The starting design is a 71-residue minibinder that lays three helices against an adenylate/guanylate cyclase domain-containing protein from Gammaproteobacteria.

Target sequence: MSLKEKIENKVTEIIDNDFEVTDITDVPNVDDSRLTFGNTGLRFEATVLYIDMRESTKLLNNHNRKTTAKLHMAYFHTIVSIANSLGGSVRSFNGDGMLVFFQGTTKQSLSTAVMSAMKMVYMLNNDDSKVKKKLEKYSALNFGIGLDYGKILCTKAGAYSGAS

Starting binder sequence: MKKEEIIELLEEELEKYKKSKSISKENLSEFIDFLKSFLEKVKESDDDESNKEYAETLEEIIKLFEKYLKK

Predicted complex (target, then binder):
Amino acid sequence: MSLKEKIENKVTEIIDNDFEVTDITDVPNVDDSRLTFGNTGLRFEATVLYIDMRESTKLLNNHNRKTTAKLHMAYFHTIVSIANSLGGSVRSFNGDGMLVFFQGTTKQSLSTAVMSAMKMVYMLNNDDSKVKKKLEKYSALNFGIGLDYGKILCTKAGAYSGAS
Amino acid sequence: MKKEEIIELLEEELEKYKKSKSISKENLSEFIDFLKSFLEKVKESDDDESNKEYAETLEEIIKLFEKYLKK
């Protein structure tokens, strides 16, 4: 079977077949064996914390690749450390943004997500943070932060929130 | 963990920031505005019981942060 035929057959299968959703409780790992290029997804409830590094393209324009990698690693480590300490499930999204899932649409998941967001804002923005002091040498570093909640559909292609 | 215990943990963190003067009034106000924006999103959803408690909890958290802004 040619590469063309294999692709055509798989795309036809994906488009034409029904999509099966399995409701789960826990946030699945990125390598969960139930996540395939079949028409399947895992759906769970969460409070979602989104955070991204703004203008990451400017970092590559203003710094060599080693310096850019260091800045990303410092930023990433800060977010992951805070999220993990509070029981959040960190997932990468689009390479320069991160999603943190706090399981459930509950008072606990909301409060824990807010606490995580507050700690992240402190470490990245407050003048007495050594993390901020190290990073502010590179004046192009900013970040955005967001909260959401609800049913999250997780697929091999990514995570989707909102109605339907 | 009970709702009261989670709010107490948030209050403890805010008290630390206040004592150390680690957060400016501007940064705290911006964070409160961020939470209020999220509250509007939560209120726009349907009126089921779980969404109501979620919104009420977020309102309590916002009031807690506003209390520390006034100090």

Binder helix 1 follows a target helix past Met115, Met118, Lys119 and Tyr122. Helix 2 spans that helix and the target strand from Ile145 to Tyr149, while helix 3 covers the target's Lys107, Leu110 and Val114. All structures and binding effects described here are predicted by computation, and none is measured in a laboratory. Each step edits the working design, the best one so far, and is compared with it.

## Step 1: I6V + Y54F

I6V + Y54F is predicted to weaken binding greatly. In the working design, binder Ile6 touches target Gln108 and Ser111, while binder Tyr54 sits among target Thr105, Thr106, Leu110 and Tyr149 and hydrogen-bonds to Thr47. Phenylalanine lacks the hydroxyl for that bond, a plausible cause, but the variant cannot be placed reliably and the shorter valine may contribute.

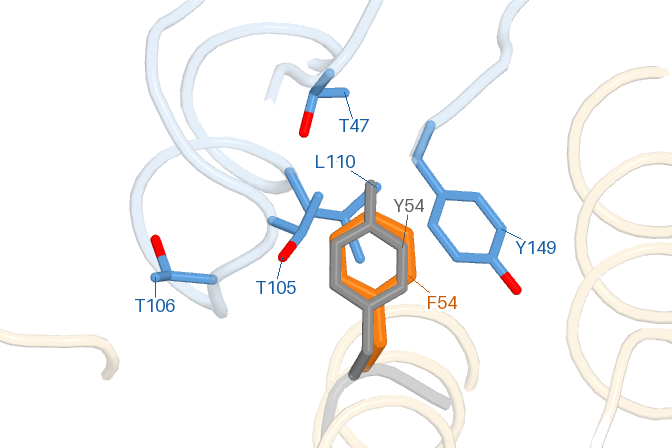
Y54F near target Thr47, Leu110 and Tyr149, with the old side chain gray, the new one orange and target residues blue. Here and below, any dashes link polar atoms that lie close in one sampled model; the text follows the consensus of the predictions, so the two can differ.

## Step 2: F65A

With F65A, the design is predicted to bind worse. Phe65, on binder helix 3, covers target Val114 and Met118, whereas alanine makes no lasting contact. The hydrogen bond from binder Ser22 to the backbone of target Asn126 also disappears. This single edit suggests that the hydrophobic patch needs a side chain large enough to reach it.

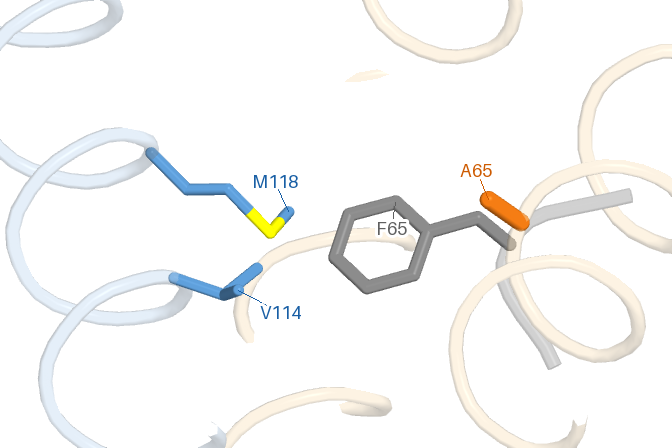
F65A beside target Val114 and Met118.

## Step 3: L35F + F38G

L35F + F38G is predicted to be severely damaging. On binder helix 2, Leu35 meets target Val114, and Phe38 lies over target Leu147, Asp148 and Tyr149. Glycine removes that ring and tends to destabilize helices, while extra bulk at position 35 could crowd its neighbours. No dependable model of the complex emerges to separate these explanations.

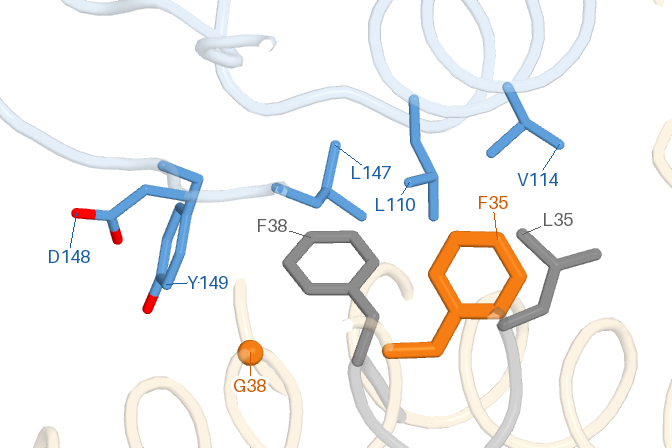
F38G and L35F with target Val114, Leu147, Asp148 and Tyr149.

## Step 4: L9K + Y17H

L9K + Y17H is predicted to be tolerated, with no clear gain, so it is not kept. Binder position 9 only grazes target Met115 as either residue. Further along helix 1, histidine retains Tyr17's contact with target Tyr122 but gives up Met118. Binder Lys3 also ceases to sit near the like-charged target Lys107, so small effects may be cancelling.

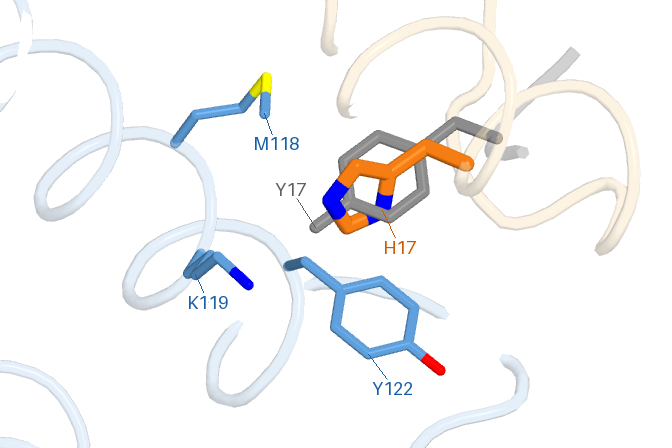
Y17H near target Met118, Lys119 and Tyr122.

## Step 5: K3Q + Y17M

Predicted binding is essentially unchanged by K3Q + Y17M, and the working design stays. Binder Gln3 still touches target Lys107 without bringing a positive charge close to it. Binder Met17 reaches target Met118 and Tyr122 just as tyrosine does, suggesting that an aromatic ring is optional here.

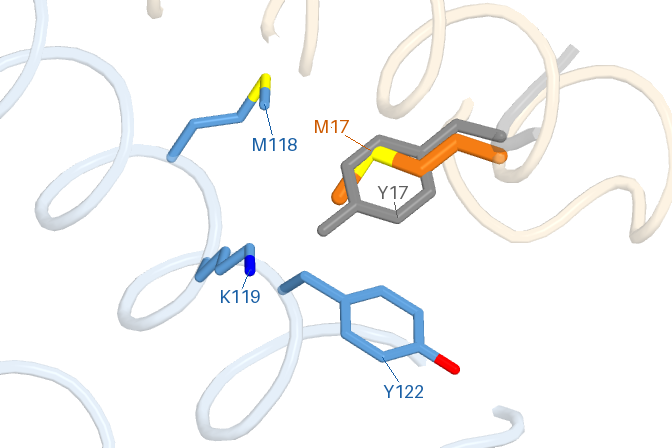
Y17M against target Met118, Lys119 and Tyr122.

## Step 6: T57H

T57H is predicted to strengthen binding and enters the working design. Thr57, on binder helix 3, rests against target Lys107 and Leu110. Histidine preserves that packing and adds hydrogen bonds to the target's Lys107 backbone and Ser111. Its longer reach and ring nitrogens probably explain the gain, which comes even though binder Ser45 loses its bond to target Tyr149 and binder Glu53 leaves target Lys107.

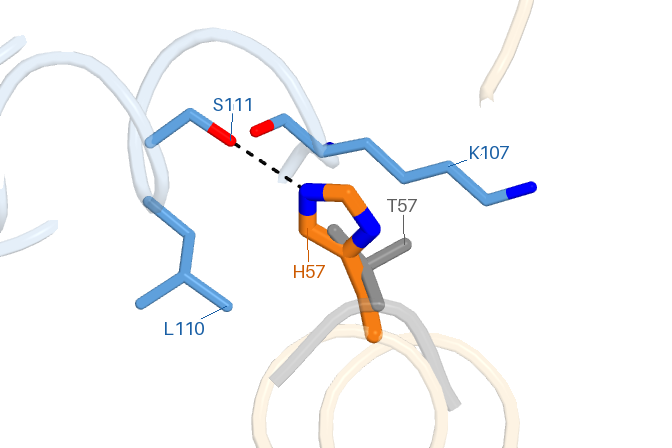
T57H with target Lys107, Leu110 and Ser111.

## Step 7: F34M + N51Q

F34M + N51Q outperforms the working design in silico, and both edits are carried forward. Binder Met34 covers the same target stretch as phenylalanine, Ile145 to Leu147, and its flexible chain may fit the strand more closely. On helix 3, binder Gln51 only brushes target Tyr149, to which Asn51 was hydrogen-bonded, while binder Ser45 regains its bond to that tyrosine. Neither edit can be credited alone.

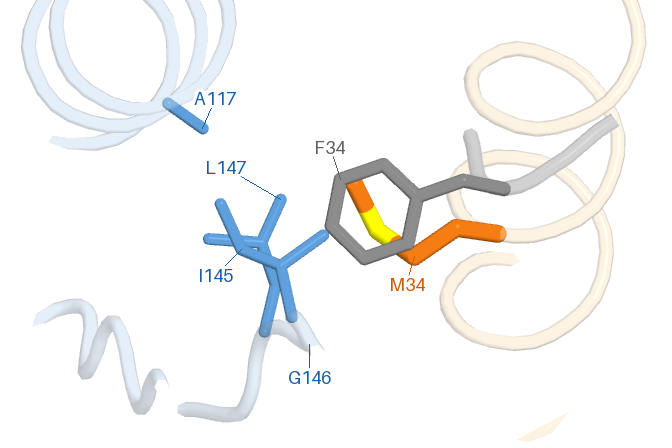
F34M beside target Ala117, Ile145, Gly146 and Leu147.

## Step 8: I23L + F31H

I23L + F31H is predicted to be advantageous, and the working design takes both. In a binder loop, Leu23 gives up isoleucine's faint contact with target Met118 and Asn126. On helix 2, His31 keeps phenylalanine's hold on target Ala117, Met118 and Val121, but it and binder Leu35 both leave target Val114.

Meanwhile, binder Leu10, Glu13 and Asn27 gain contact with target Val114, Met115 and Val121, respectively. The benefit may come from this resettling of the interface, since neither edited residue gains a partner.

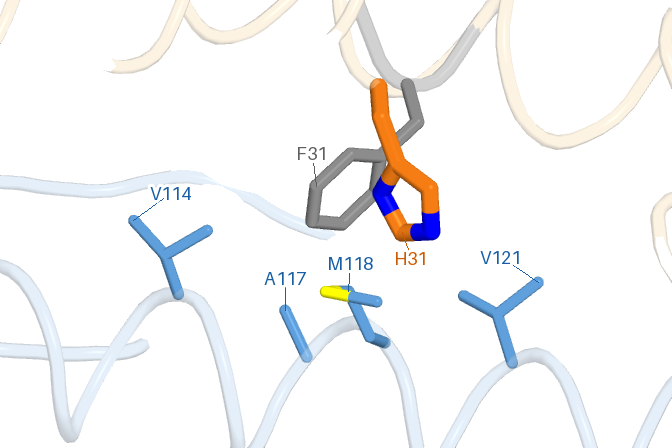
F31H among target Val114, Ala117, Met118 and Val121.

## Step 9: L9I + L14I

The L9I + L14I variant is predicted to bind far worse. Contacts at these helix 1 positions do not explain it: binder Ile9 engages target Met115 more fully, and Ile14 still meets target Met118. Elsewhere, binder Leu10 leaves target Ser111, and binder Asn27 loses its hydrogen bond to target Asn125. Isoleucine branches close to the backbone, which might change how the helix sits.

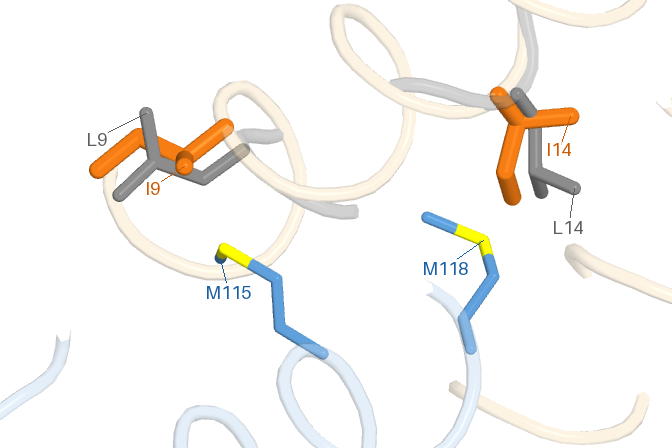
L14I and L9I near target Met115 and Met118.

## Step 10: N27T + L58Y

N27T + L58Y underperforms badly in silico, leaving the bound arrangement uncertain. Before the edits, Asn27 on binder helix 2 touches target Val121 and bonds to Asn125, while Leu58 on helix 3 rests on target Leu110. Threonine may fall short of that bond, and tyrosine may be too large or polar for leucine's place.

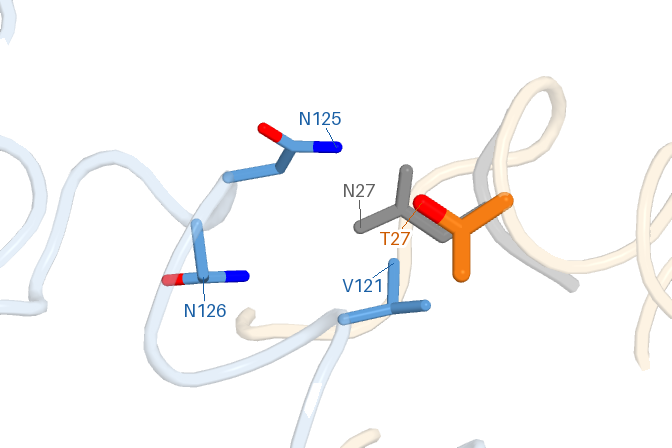
N27T with target Val121, Asn125 and Asn126.

## Step 11: E5Q + L58F

E5Q + L58F is predicted to weaken binding sharply, and the variant has no reliable placement. Binder Glu5 has no persistent target partner, so suspicion falls on binder Leu58 and its contact with target Leu110. Both aromatic replacements accompany large losses, consistent with a space too tight for a ring, although neither is tested alone.

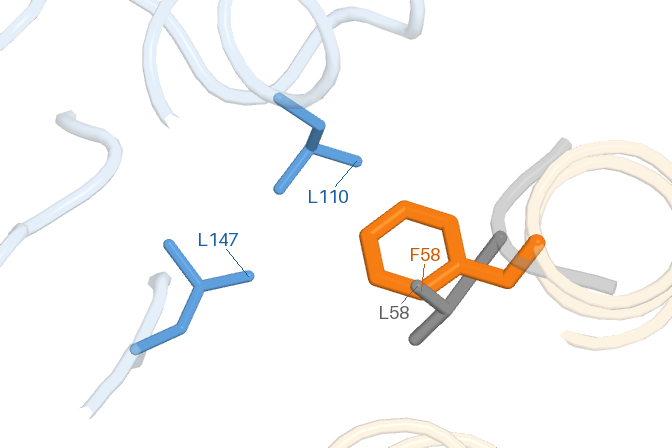
L58F beside target Leu110 and Leu147.

## Step 12: H31L + F38S

Together, H31L + F38S are predicted to be highly damaging. Binder Leu31 keeps histidine's contacts with target Ala117, Met118 and Val121. Binder Ser38 touches target Leu147 and hydrogen-bonds to its backbone, but abandons Asp148 and Tyr149. Bonds from binder Ser22 and Asn27 to target Asp128 and Asn125 also go. The missing ring is the likelier cause, as a new hydrogen bond need not repay the loss of broad packing.

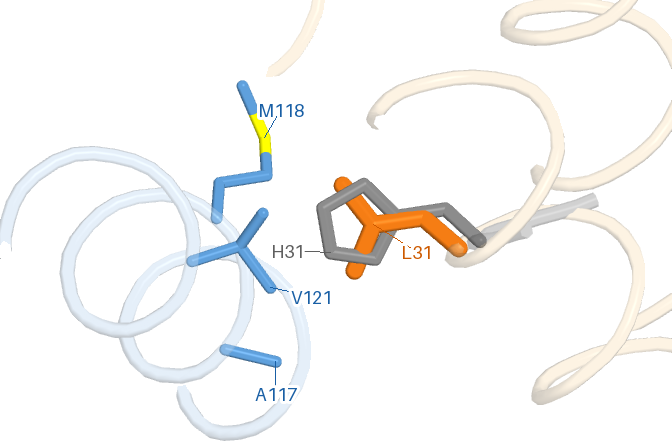
H31L against target Ala117, Met118 and Val121.

## Step 13: F38Y + F65D

With F38Y + F65D, the design is predicted to bind much worse, and its position on the target is unresolved. Aspartate puts a charge where binder Phe65 covers the nonpolar target Val114 and Met118, which is probably costly. Tyrosine keeps the ring at binder position 38 but adds a hydroxyl to accommodate near the target strand. Its share of the loss is unknown.

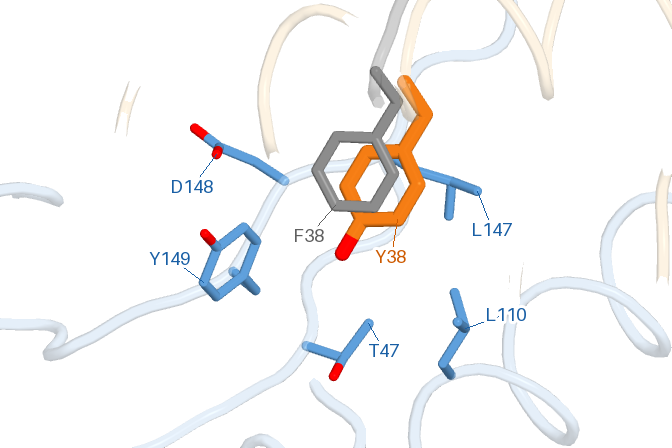
F38Y near target Thr47, Leu147, Asp148 and Tyr149.

## Step 14: L10M + F38T

L10M + F38T underperforms the working design by a wide margin in silico. Binder Met10 retains leucine's contacts with target Ser111, Val114 and Met115. Binder Thr38 bonds to the backbone of target Leu147 but, like serine, misses Asp148 and Tyr149. At target Lys107, binder His57 loses its backbone bond as binder Glu53 moves into contact. Reduced coverage of the strand again seems the main cost.

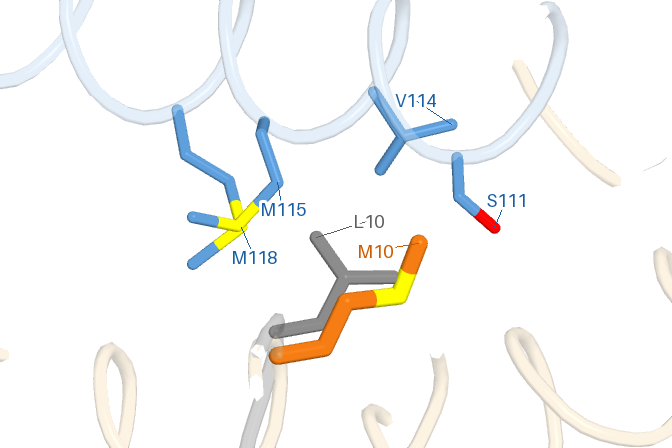
L10M with target Ser111, Val114 and Met115.

## Step 15: K3S + F65S

K3S + F65S is predicted to weaken binding. Binder Ser3 touches target Lys107, which Lys3 no longer does steadily, but binder Ser65 lets go of target Val114 and Met118. Binder Leu35 returns to target Val114, while binder Leu10 and His31 lose target Ser111 and Val121, and binder His57 loses its backbone bond. The resemblance to F65A points to the small side chain at position 65.

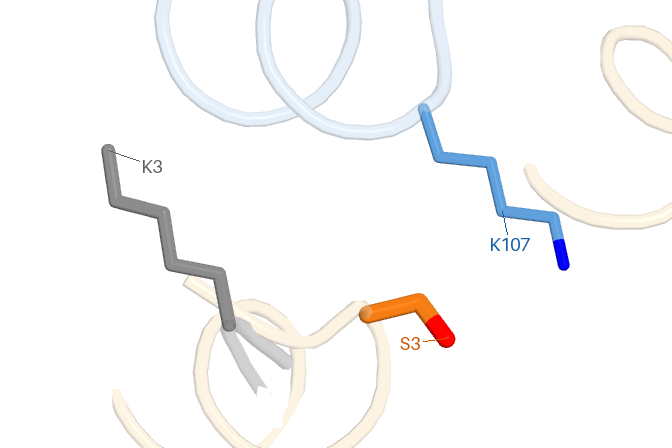
K3S near target Lys107, with the old binder laid onto the new pose.

## Step 16: L10V + F38S

A large loss of binding is predicted for L10V + F38S. Binder Val10 reaches target Ser111 but no longer Val114 or Met115, and binder Ser38 retains only target Leu147. Binder Glu13 and Tyr54 also slip from target Met115 and Thr105, respectively. Both edits shrink hydrophobic side chains, so thinner packing on the target's helix and strand probably combines here.

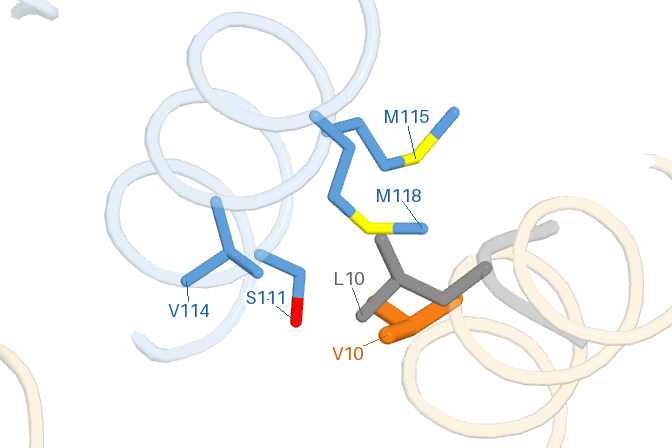
L10V beside target Ser111, Val114 and Met115.

## Step 17: K16R + N27D

K16R + N27D is predicted to be neutral and is not adopted. Binder Lys16 lies near the like-charged target Lys119, whereas arginine has no stable partner. Binder Asp27 preserves asparagine's contact with target Val121 and its bond to Asn125, as its similar shape would suggest. Any relief from repulsion may be offset by binder Ser22 losing its bond to target Asp128.

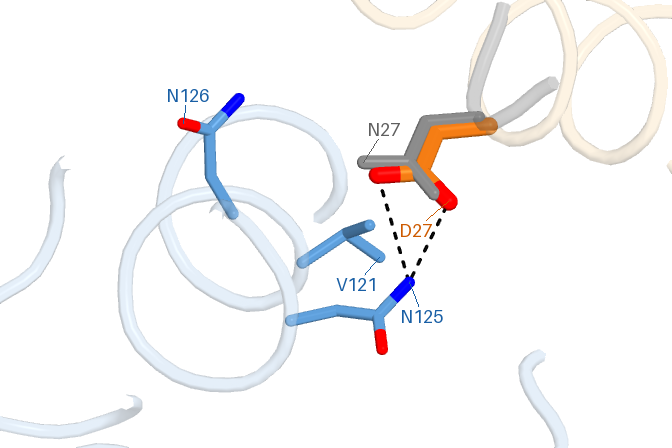
N27D near target Val121, Asn125 and Asn126.

## Step 18: E13Q + S45K

E13Q + S45K performs about as well as the working design in silico and does not replace it. Binder Gln13 stays against target Met115 and Met118 but forfeits glutamate's salt bridge to Lys119. In a binder loop, Lys45 exchanges serine's light touch on target Tyr149 for a salt bridge to Asp148, and binder Lys16 is no longer close to target Lys119. These charge effects may balance, or each may be small.

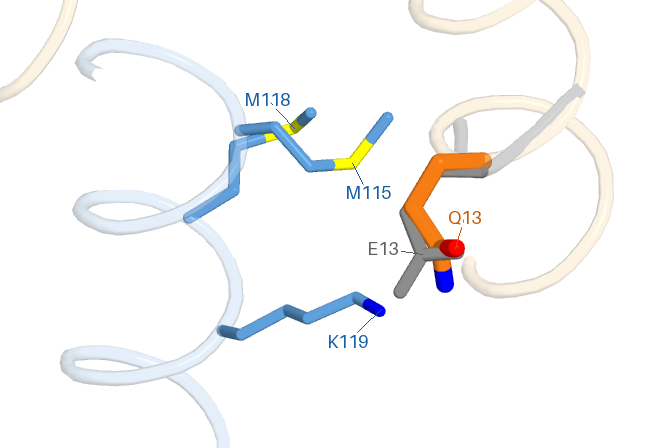
E13Q with target Met115, Met118 and Lys119.

## The resulting design and what the target favors

The best design overall is the one from step 8, carrying I23L + F31H + F34M + N51Q + T57H. It is predicted to bind far better than the starting design, and its interface is modelled with confidence.

Final binder sequence: MKKEEIIELLEEELEKYKKSKSLSKENLSEHIDMLKSFLEKVKESDDDESQKEYAEHLEEIIKLFEKYLKK

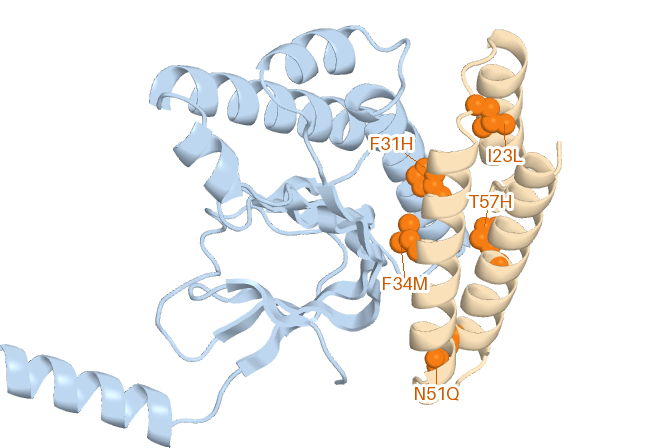
The whole final complex, with the target pale blue, the binder pale orange and side chains that differ from the start as orange spheres.

The predictions favor broad, well-fitted hydrophobic coverage. On the target strand, this means phenylalanine at binder position 38, with methionine suitable at 34. On the target helix, it means a large nonpolar residue at binder position 65 over target Val114 and Met118, and leucines at binder positions 10, 14 and 58. Of these, only position 65 is tested in isolation.

Around that core, they favor side chains that both pack and hydrogen-bond. Binder His57, against target Lys107 and Ser111, is the clearest case, and binder Tyr54 and an asparagine or aspartate at 27 appear worth keeping. Histidine also suits binder position 31 in the company of Leu23. Binder position 17 accepts histidine or methionine, and the charge edits at 3, 13, 16 and 45 bring no net predicted gain in the pairs tried.

The predictions argue against small or polar replacements at binder positions 38 and 65, aromatic rings at 58 and, more tentatively, side chains that branch near the backbone along helix 1.